# Fitting a nanobody to a bacterial transcriptional regulator

How do you cover a surface where greasy side chains lie among charges of both signs, with a histidine close by? That is the problem posed by our target, a transcriptional regulator from Gammaproteobacteria. Every structure and binding effect here is computed, and none is measured.

The target sequence: MRNSTASQKKQSKGSSGNWHRADIVAALHKRGLTLASLSRSHGLAPRTLNNALERHYPRAERIIAGALDTIPETLWPERYELKTGQKSK

The starting nanobody: EVQLVESGGGLVQPGRSLTLSCAASGFTFRYAALGWYRQAPGKQRELVAAIDFDGTIYADSVKGRFTISRDNAKNSIYLQMNSLRPEDTALYYCARGVILNGGLRASYWGQGTQVTVSS

The two are predicted to dock like this:
Amino acid sequence: MRNSTASQKKQSKGSSGNWHRADIVAALHKRGLTLASLSRSHGLAPRTLNNALERHYPRAERIIAGALDTIPETLWPERYELKTGQKSK
Amino acid sequence: EVQLVESGGGLVQPGRSLTLSCAASGFTFRYAALGWYRQAPGKQRELVAAIDFDGTIYADSVKGRFTISRDNAKNSIYLQMNSLRPEDTALYYCARGVILNGGLRASYWGQGTQVTVSS
Repeated sequence: MRNSTASQKKQSKGSSGNWHRADIVAALHKRGLTLASLSRSHGLAPRTLNNALERHYPRAERIIAGALDTIPETLWPERYELKTGQKSK
Repeated sequence: EVQLVESGGGLVQPGRSLTLSCAASGFTFRYAALGWYRQAPGKQRELVAAIDFDGTIYADSVKGRFTISRDNAKNSIYLQMNSLRPEDTALYYCARGVILNGGLRASYWGQGTQVTVSS
């Protein structure tokens, strides 16, 4: 019989790959948030934050990441590989 | 775990200034939304000011007198309170949450620091 303990950890999201858009939306929903509600609260059109799910959009990424208690580089590491480089500090 | 530690409260005379500090830990600070609430005796807790990476919010009663700021290097926010009045007397709380509906929906709270404005 197999027992999975991986459900307690988000190791797949901590790897080198971007979070799946479904995982981002679910994480917001667990906090009582939607992309539309965050958009409106920052003075943006309701669908504006959805663009960050499709392509690099730094302001939208920062809003989403802040709402999830993290940074954009954690959610979208592939988008930041070259521009975020290592800050050698 | 999230920790918010307020400091800088005290007893001051009307018209004077005071700076509150809140040191945050246990979460990624850079894009977080944080703010200050206050609760006077017999009153409900009310938002005073909030800040995220993108902007600030102030209660009407403090606008022009209080300034919220953040220092990402120190994982801290500050509240500069000028022209203090007796009605500013309250327990001031640092809070963390999400900017929503023109305010801060707080999920985490500090223990508070007392500000008393009296002669």

Numbering runs sequentially along each chain, with no antibody scheme. In the nanobody's CDR1, T28 and Y31 lie against target I71 and its neighbors, while R30 pairs with target E73. In CDR2, D52, F53 and D54 meet target H42, R59, R62 and I63. In CDR3, R96 pairs with target D69, while V98, L100 and N101 run along target L33, S37 and S41. Each mutant is built on the current lead, the best design so far, and compared with it.

## Around the three binding loops

When T28->S + L100->Y is introduced, the predicted complex is far weaker. T28 had rested against target T70 and I71, and L100 against target L33 and S37. The mutant cannot be placed reliably, so we have no new contacts to read. Tyrosine may be too bulky for the leucine's spot, though losing threonine's methyl could also matter.

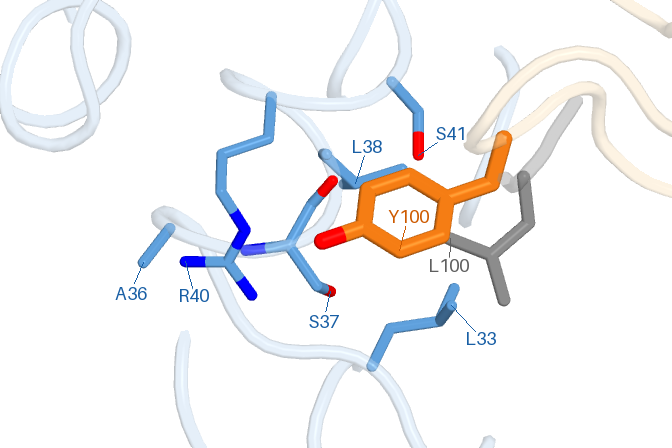
L100->Y overlaid on the earlier pose near target L33, S37 and S41, with the old side chain gray, the new one orange and target residues blue. Only one of the repeated predictions is pictured each time, with dashes for its possible hydrogen bonds; the text counts only contacts that most of the models share.

We score R30->Y + F53->E, and the computed verdict is strongly detrimental. No trustworthy arrangement emerges. One substitution removes the charge that paired with target E73, and the other puts a carboxylate where a ring covered target R62 and I63. Glutamate might suit the arginine, but it is a poor partner for isoleucine.

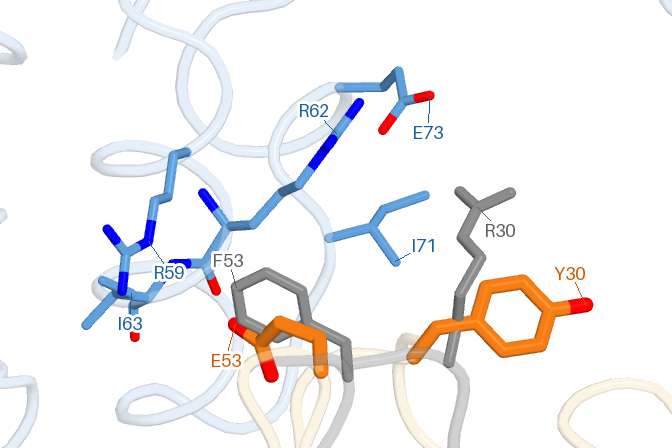
R30->Y + F53->E overlaid on the earlier pose, with target R62, I63 and E73.

When D54->V + N101->D is modeled, the complex is greatly destabilized. D54 had formed a salt bridge with target R59, and N101 a backbone hydrogen bond to target S41. Valine cannot pair with a charge, which is a plausible cost, but the mutant's placement is too uncertain to check.

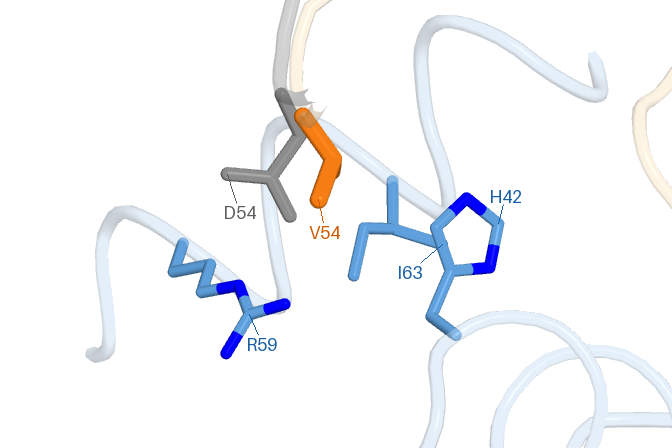
D54->V overlaid on the earlier pose, among target H42, R59 and I63.

Scoring G55->L against the target places it far below the current lead in predicted binding. G55 has no lasting target contact, and the mutant finds no dependable position, so contacts do not explain this. Glycine permits backbone shapes that leucine disfavors, which might matter in this version of the loop.

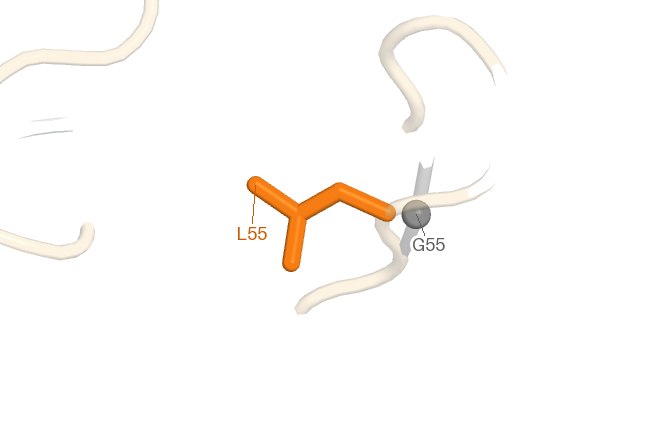
G55->L overlaid on the earlier pose, with no target residue close enough to draw.

We flag F53->W + N101->H as probably much looser than the current lead. The model no longer settles on a binding geometry. Tryptophan may be too large for phenylalanine's seat on target R62 and I63, but the histidine arriving near target S41 could share the blame.

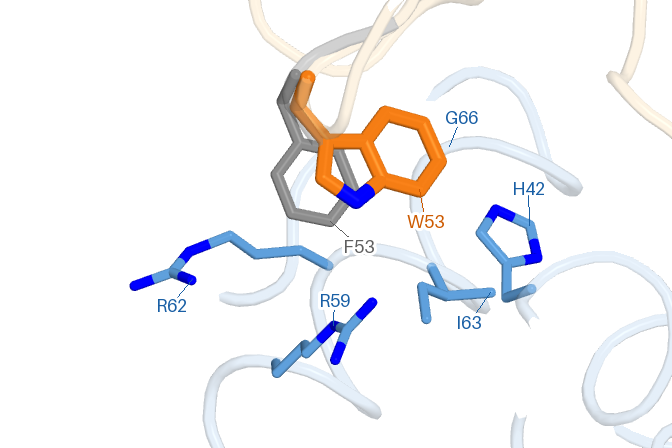
F53->W with target H42, R59, R62, I63 and G66.

With Y31->F + F53->Y, the complex is predicted to be far weaker. Chemically, we have only taken a hydroxyl from the ring touching target R62, I71 and P72, and added one to the ring touching target R62 and I63. Yet the docking becomes unreliable, suggesting that at least one site needs more than just an aromatic ring.

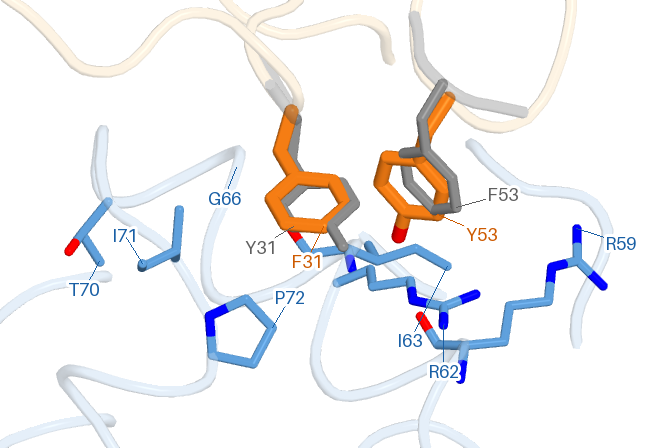
Y31->F + F53->Y overlaid on the earlier pose, beside target R62, I63, I71 and P72.

## The flanks at target S41 and I71

When T56->A + N101->D is modeled, the complex is essentially unaffected, and we keep the starting design. Position 56 has no steady contact either way. D101 retains the hydrogen bond to target S41, as a backbone interaction readily can. The nanobody's D54 also settles against target H42 and R59, without a net benefit.

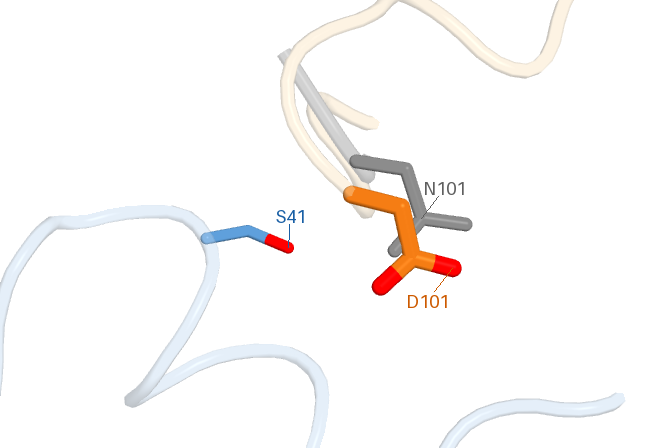
N101->D beside target S41.

Scoring puts T28->I + N101->D above the current lead in predicted binding, so both substitutions go forward. D101 keeps the backbone bond to target S41. I28 leans on target I71, where threonine touched both target T70 and I71. A better hydrophobic match is a reasonable guess, since the previous mutant also carried D101 and gained nothing, but neither substitution is tested alone.

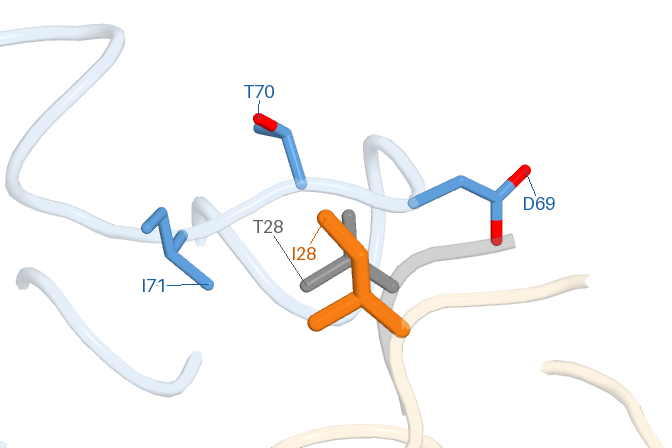
T28->I beside target D69, T70 and I71.

We flag Y31->R + L100->Y as likely to be far looser than the current lead. No convincing placement survives. Arginine replaces the ring that lay against target R62, I71 and P72, possibly bringing like charges together. Tyrosine again replaces the leucine on target L33 and S37, so either change could be responsible.

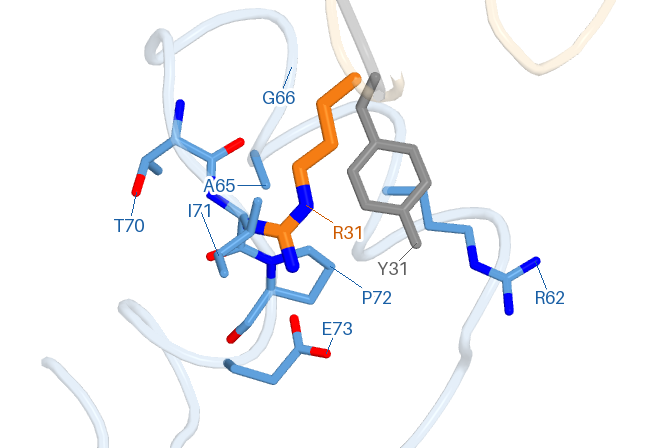
Y31->R overlaid on the earlier pose, near target R62, I71, P72 and E73.

Introduce F53->N + I99->L, and the predicted complex is much weaker. Its geometry is uncertain too. Small, polar asparagine is unlikely to cover target R62 and I63 as a phenyl ring does. Meanwhile, leucine shifts the branch point of a side chain that had fitted against target S41 and H42.

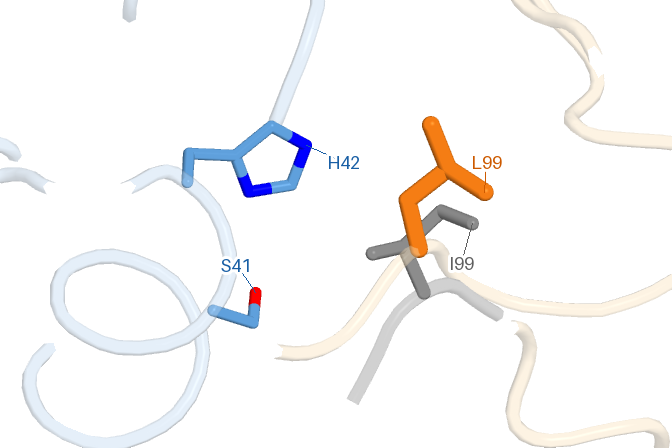
I99->L beside target S41 and H42.

We score I28->T + R30->E, and the computed verdict is detrimental. Threonine still touches target I71, though it offers less nonpolar surface. R30 by now only grazes target I71 and E73, and E30 holds no steady contact. The cost may come from the smaller side chain at 28, from a negative charge near target E73, or from both.

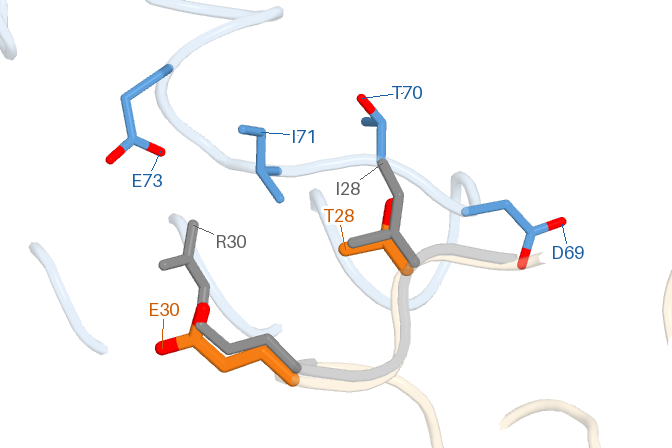
I28->T + R30->E with target D69, T70, I71 and E73.

## Target H42 and the surrounding surface

When D52->N is modeled, the complex is stabilized, and N52 joins the current lead. This substitution comes alone, so it earns the credit. Both aspartate and asparagine hydrogen-bond to target H42, so the contact itself does not explain the gain. Perhaps a neutral amide costs less to withdraw from water, or sits more comfortably near the nanobody's own D54.

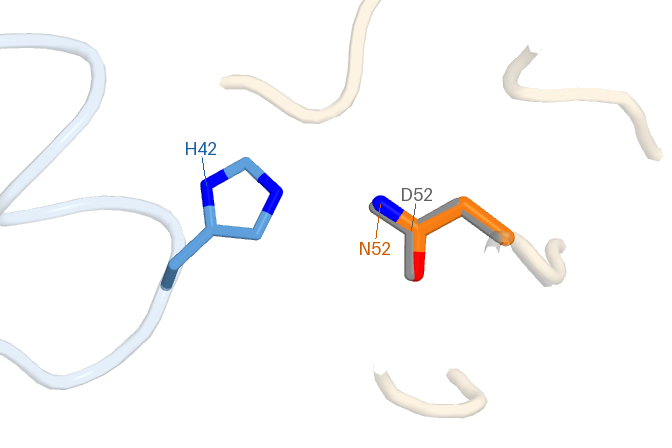
D52->N beside target H42.

Scoring places D54->V + L100->I below the current lead in predicted binding. Valine touches target H42 and I63 but gives up the salt bridge to target R59. I100 keeps target L33 and S37 and adds target L38, while I28 slips off target T70. The added nonpolar contacts apparently do not make up for what is lost.

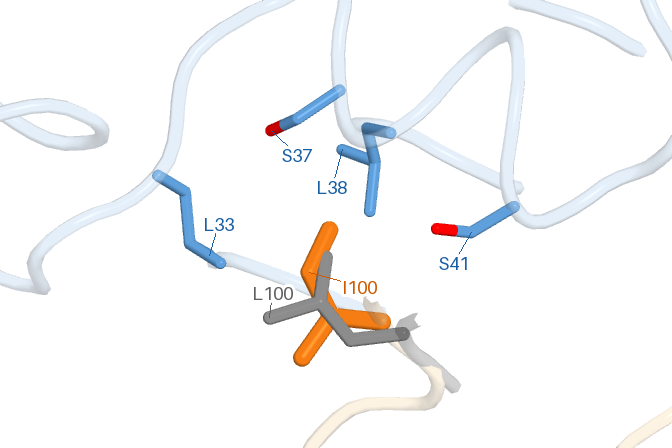
L100->I among target L33, S37, L38 and S41.

We flag I28->W + I99->T as probably far looser than the current lead. I28 had lain against target T70 and I71, and I99 against target H42, whereas the mutant has no well-defined seat. Tryptophan may crowd the first site, and threonine may supply too little nonpolar surface at the second.

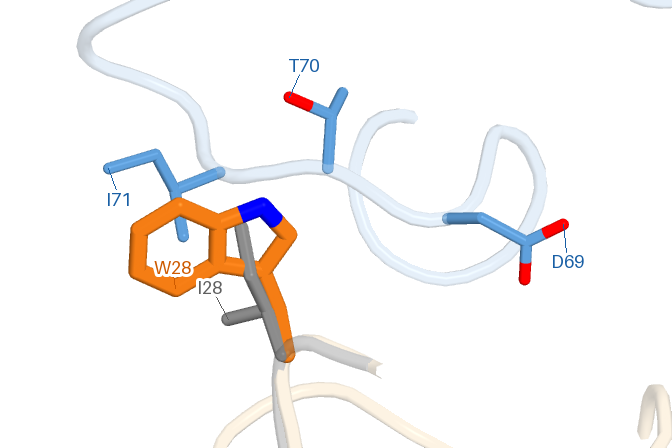
I28->W overlaid on the earlier pose, near target D69, T70 and I71.

When N52->D + T56->A is introduced, the predicted complex is far weaker. D52 still hydrogen-bonds to target H42, and position 56 still makes no lasting contact, but I99 loses its hold on that histidine. The direction agrees with the preference for asparagine we saw earlier, although A56 may contribute to the size of the drop.

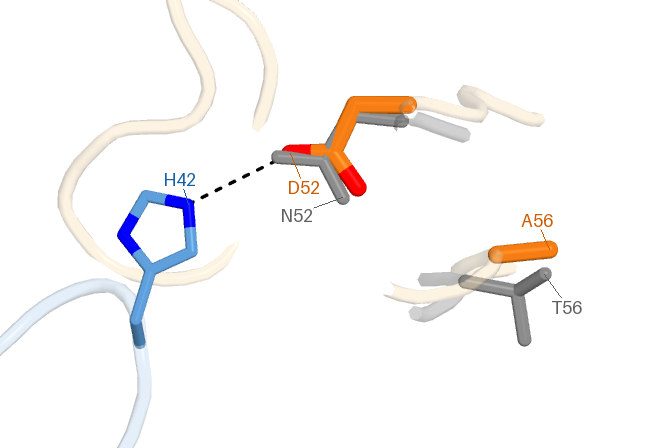
N52->D + T56->A with target H42.

For D101->Q, the computed verdict is detrimental. The backbone bond to target S41 persists, while elsewhere I28 loses touch with target T70. The side chain evidently matters even where the backbone makes the bond. Aspartate's charge or shorter reach may suit the loop better, but the local contacts cannot tell us.

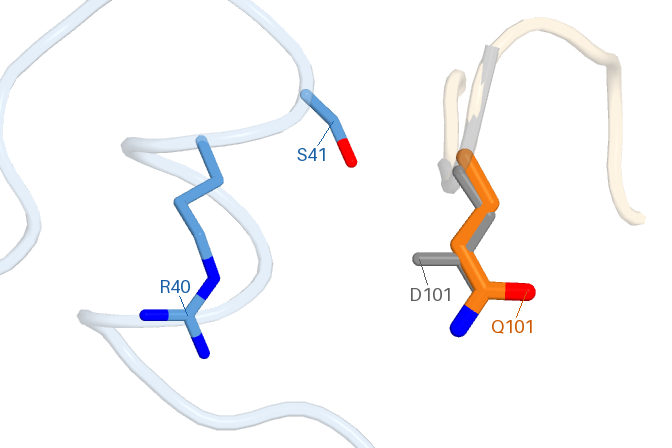
D101->Q beside target R40 and S41.

When F53->A + V98->L is modeled, the complex is greatly destabilized. We get no credible bound arrangement. Alanine strips away the ring that covered target R62 and I63, probably leaving a gap, and leucine adds bulk where valine fitted against target L33 and A67.

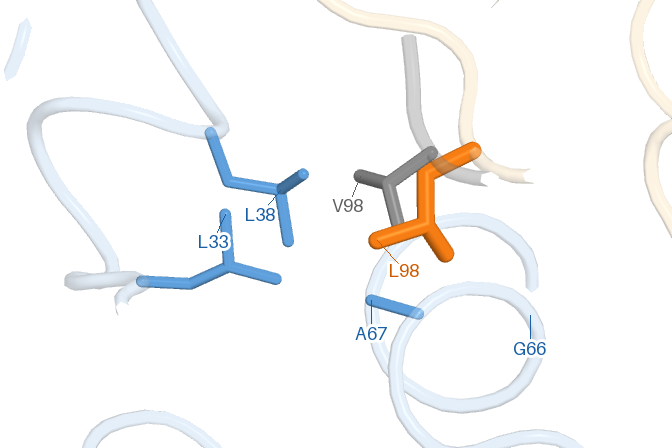
V98->L among target L33, L38, G66 and A67.

Scoring places G55->L + T56->A above the current lead in predicted binding, and both are kept. L55 now rests against target H42, a contact glycine lacked. A56 makes no steady contact, and I28 loses target I71.

Recall that G55->L alone did very badly in the starting design. Here it has A56 and N52 nearby, plus I28 and D101 farther off. One of these may let the loop accommodate leucine, but we cannot say which.

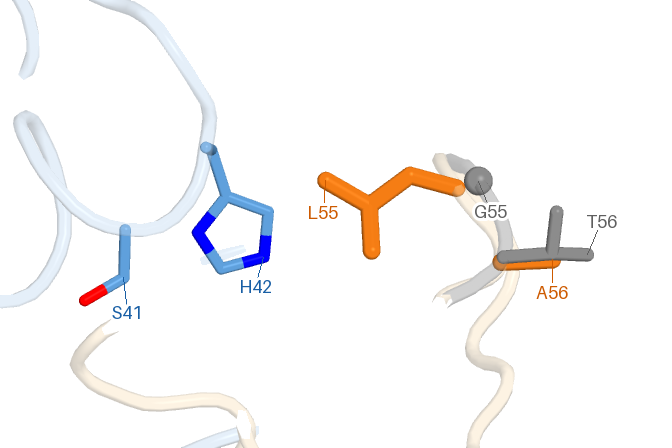
G55->L + T56->A with target S41 and H42.

## The whole interface

That last mutant is the best design overall: EVQLVESGGGLVQPGRSLTLSCAASGFIFRYAALGWYRQAPGKQRELVAAINFDLAIYADSVKGRFTISRDNAKNSIYLQMNSLRPEDTALYYCARGVILDGGLRASYWGQGTQVTVSS

It carries T28->I + D52->N + G55->L + T56->A + N101->D. It is predicted to bind far better than the starting nanobody, with moderate confidence in the modeled interface.

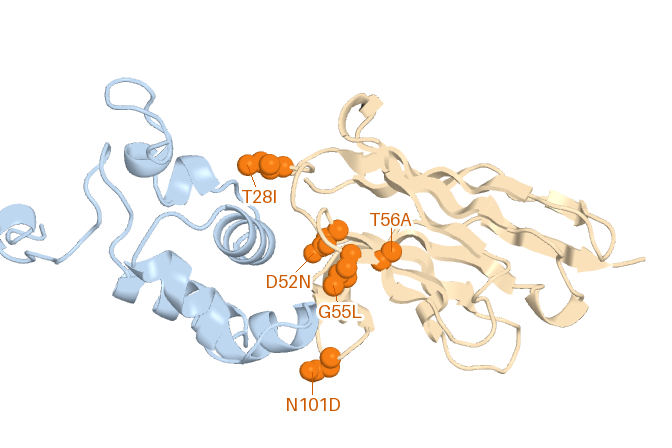
The final complex, with the target pale blue, the nanobody pale orange and side chains that differ from the start as orange spheres.

So what does this target want? At the center, the predictions favor two aromatic rings, Y31 against target R62, I71 and P72, and F53 against target R62 and I63. Every mutant that alters either fares far worse, though each carries two substitutions. Around them, the favored design has medium-sized aliphatic side chains: I28 on target T70, V98 on target L33, and L100 on target L33 and S37.

At target H42, the predictions favor a neutral hydrogen-bonding amide at 52, the only gain traced to a single substitution. Leucine at 55 is favored only in the later background, alongside A56. The favored design also keeps two salt bridges, D54 to target R59 and R96 to target D69. R105 hydrogen-bonds to the backbone of target R31, although neither R96 nor R105 is ever varied. At 101, which bonds through backbone to target S41, aspartate is preferred to glutamine.

With the caution that paired substitutions share their blame, the predictions argue against large aromatics at 28 or 100, replacing either central ring, disturbing V98 or I99, and trading the charge at 54 for valine. They also favor judging each substitution in context, because the same leucine can appear in both a very poor design and the best one.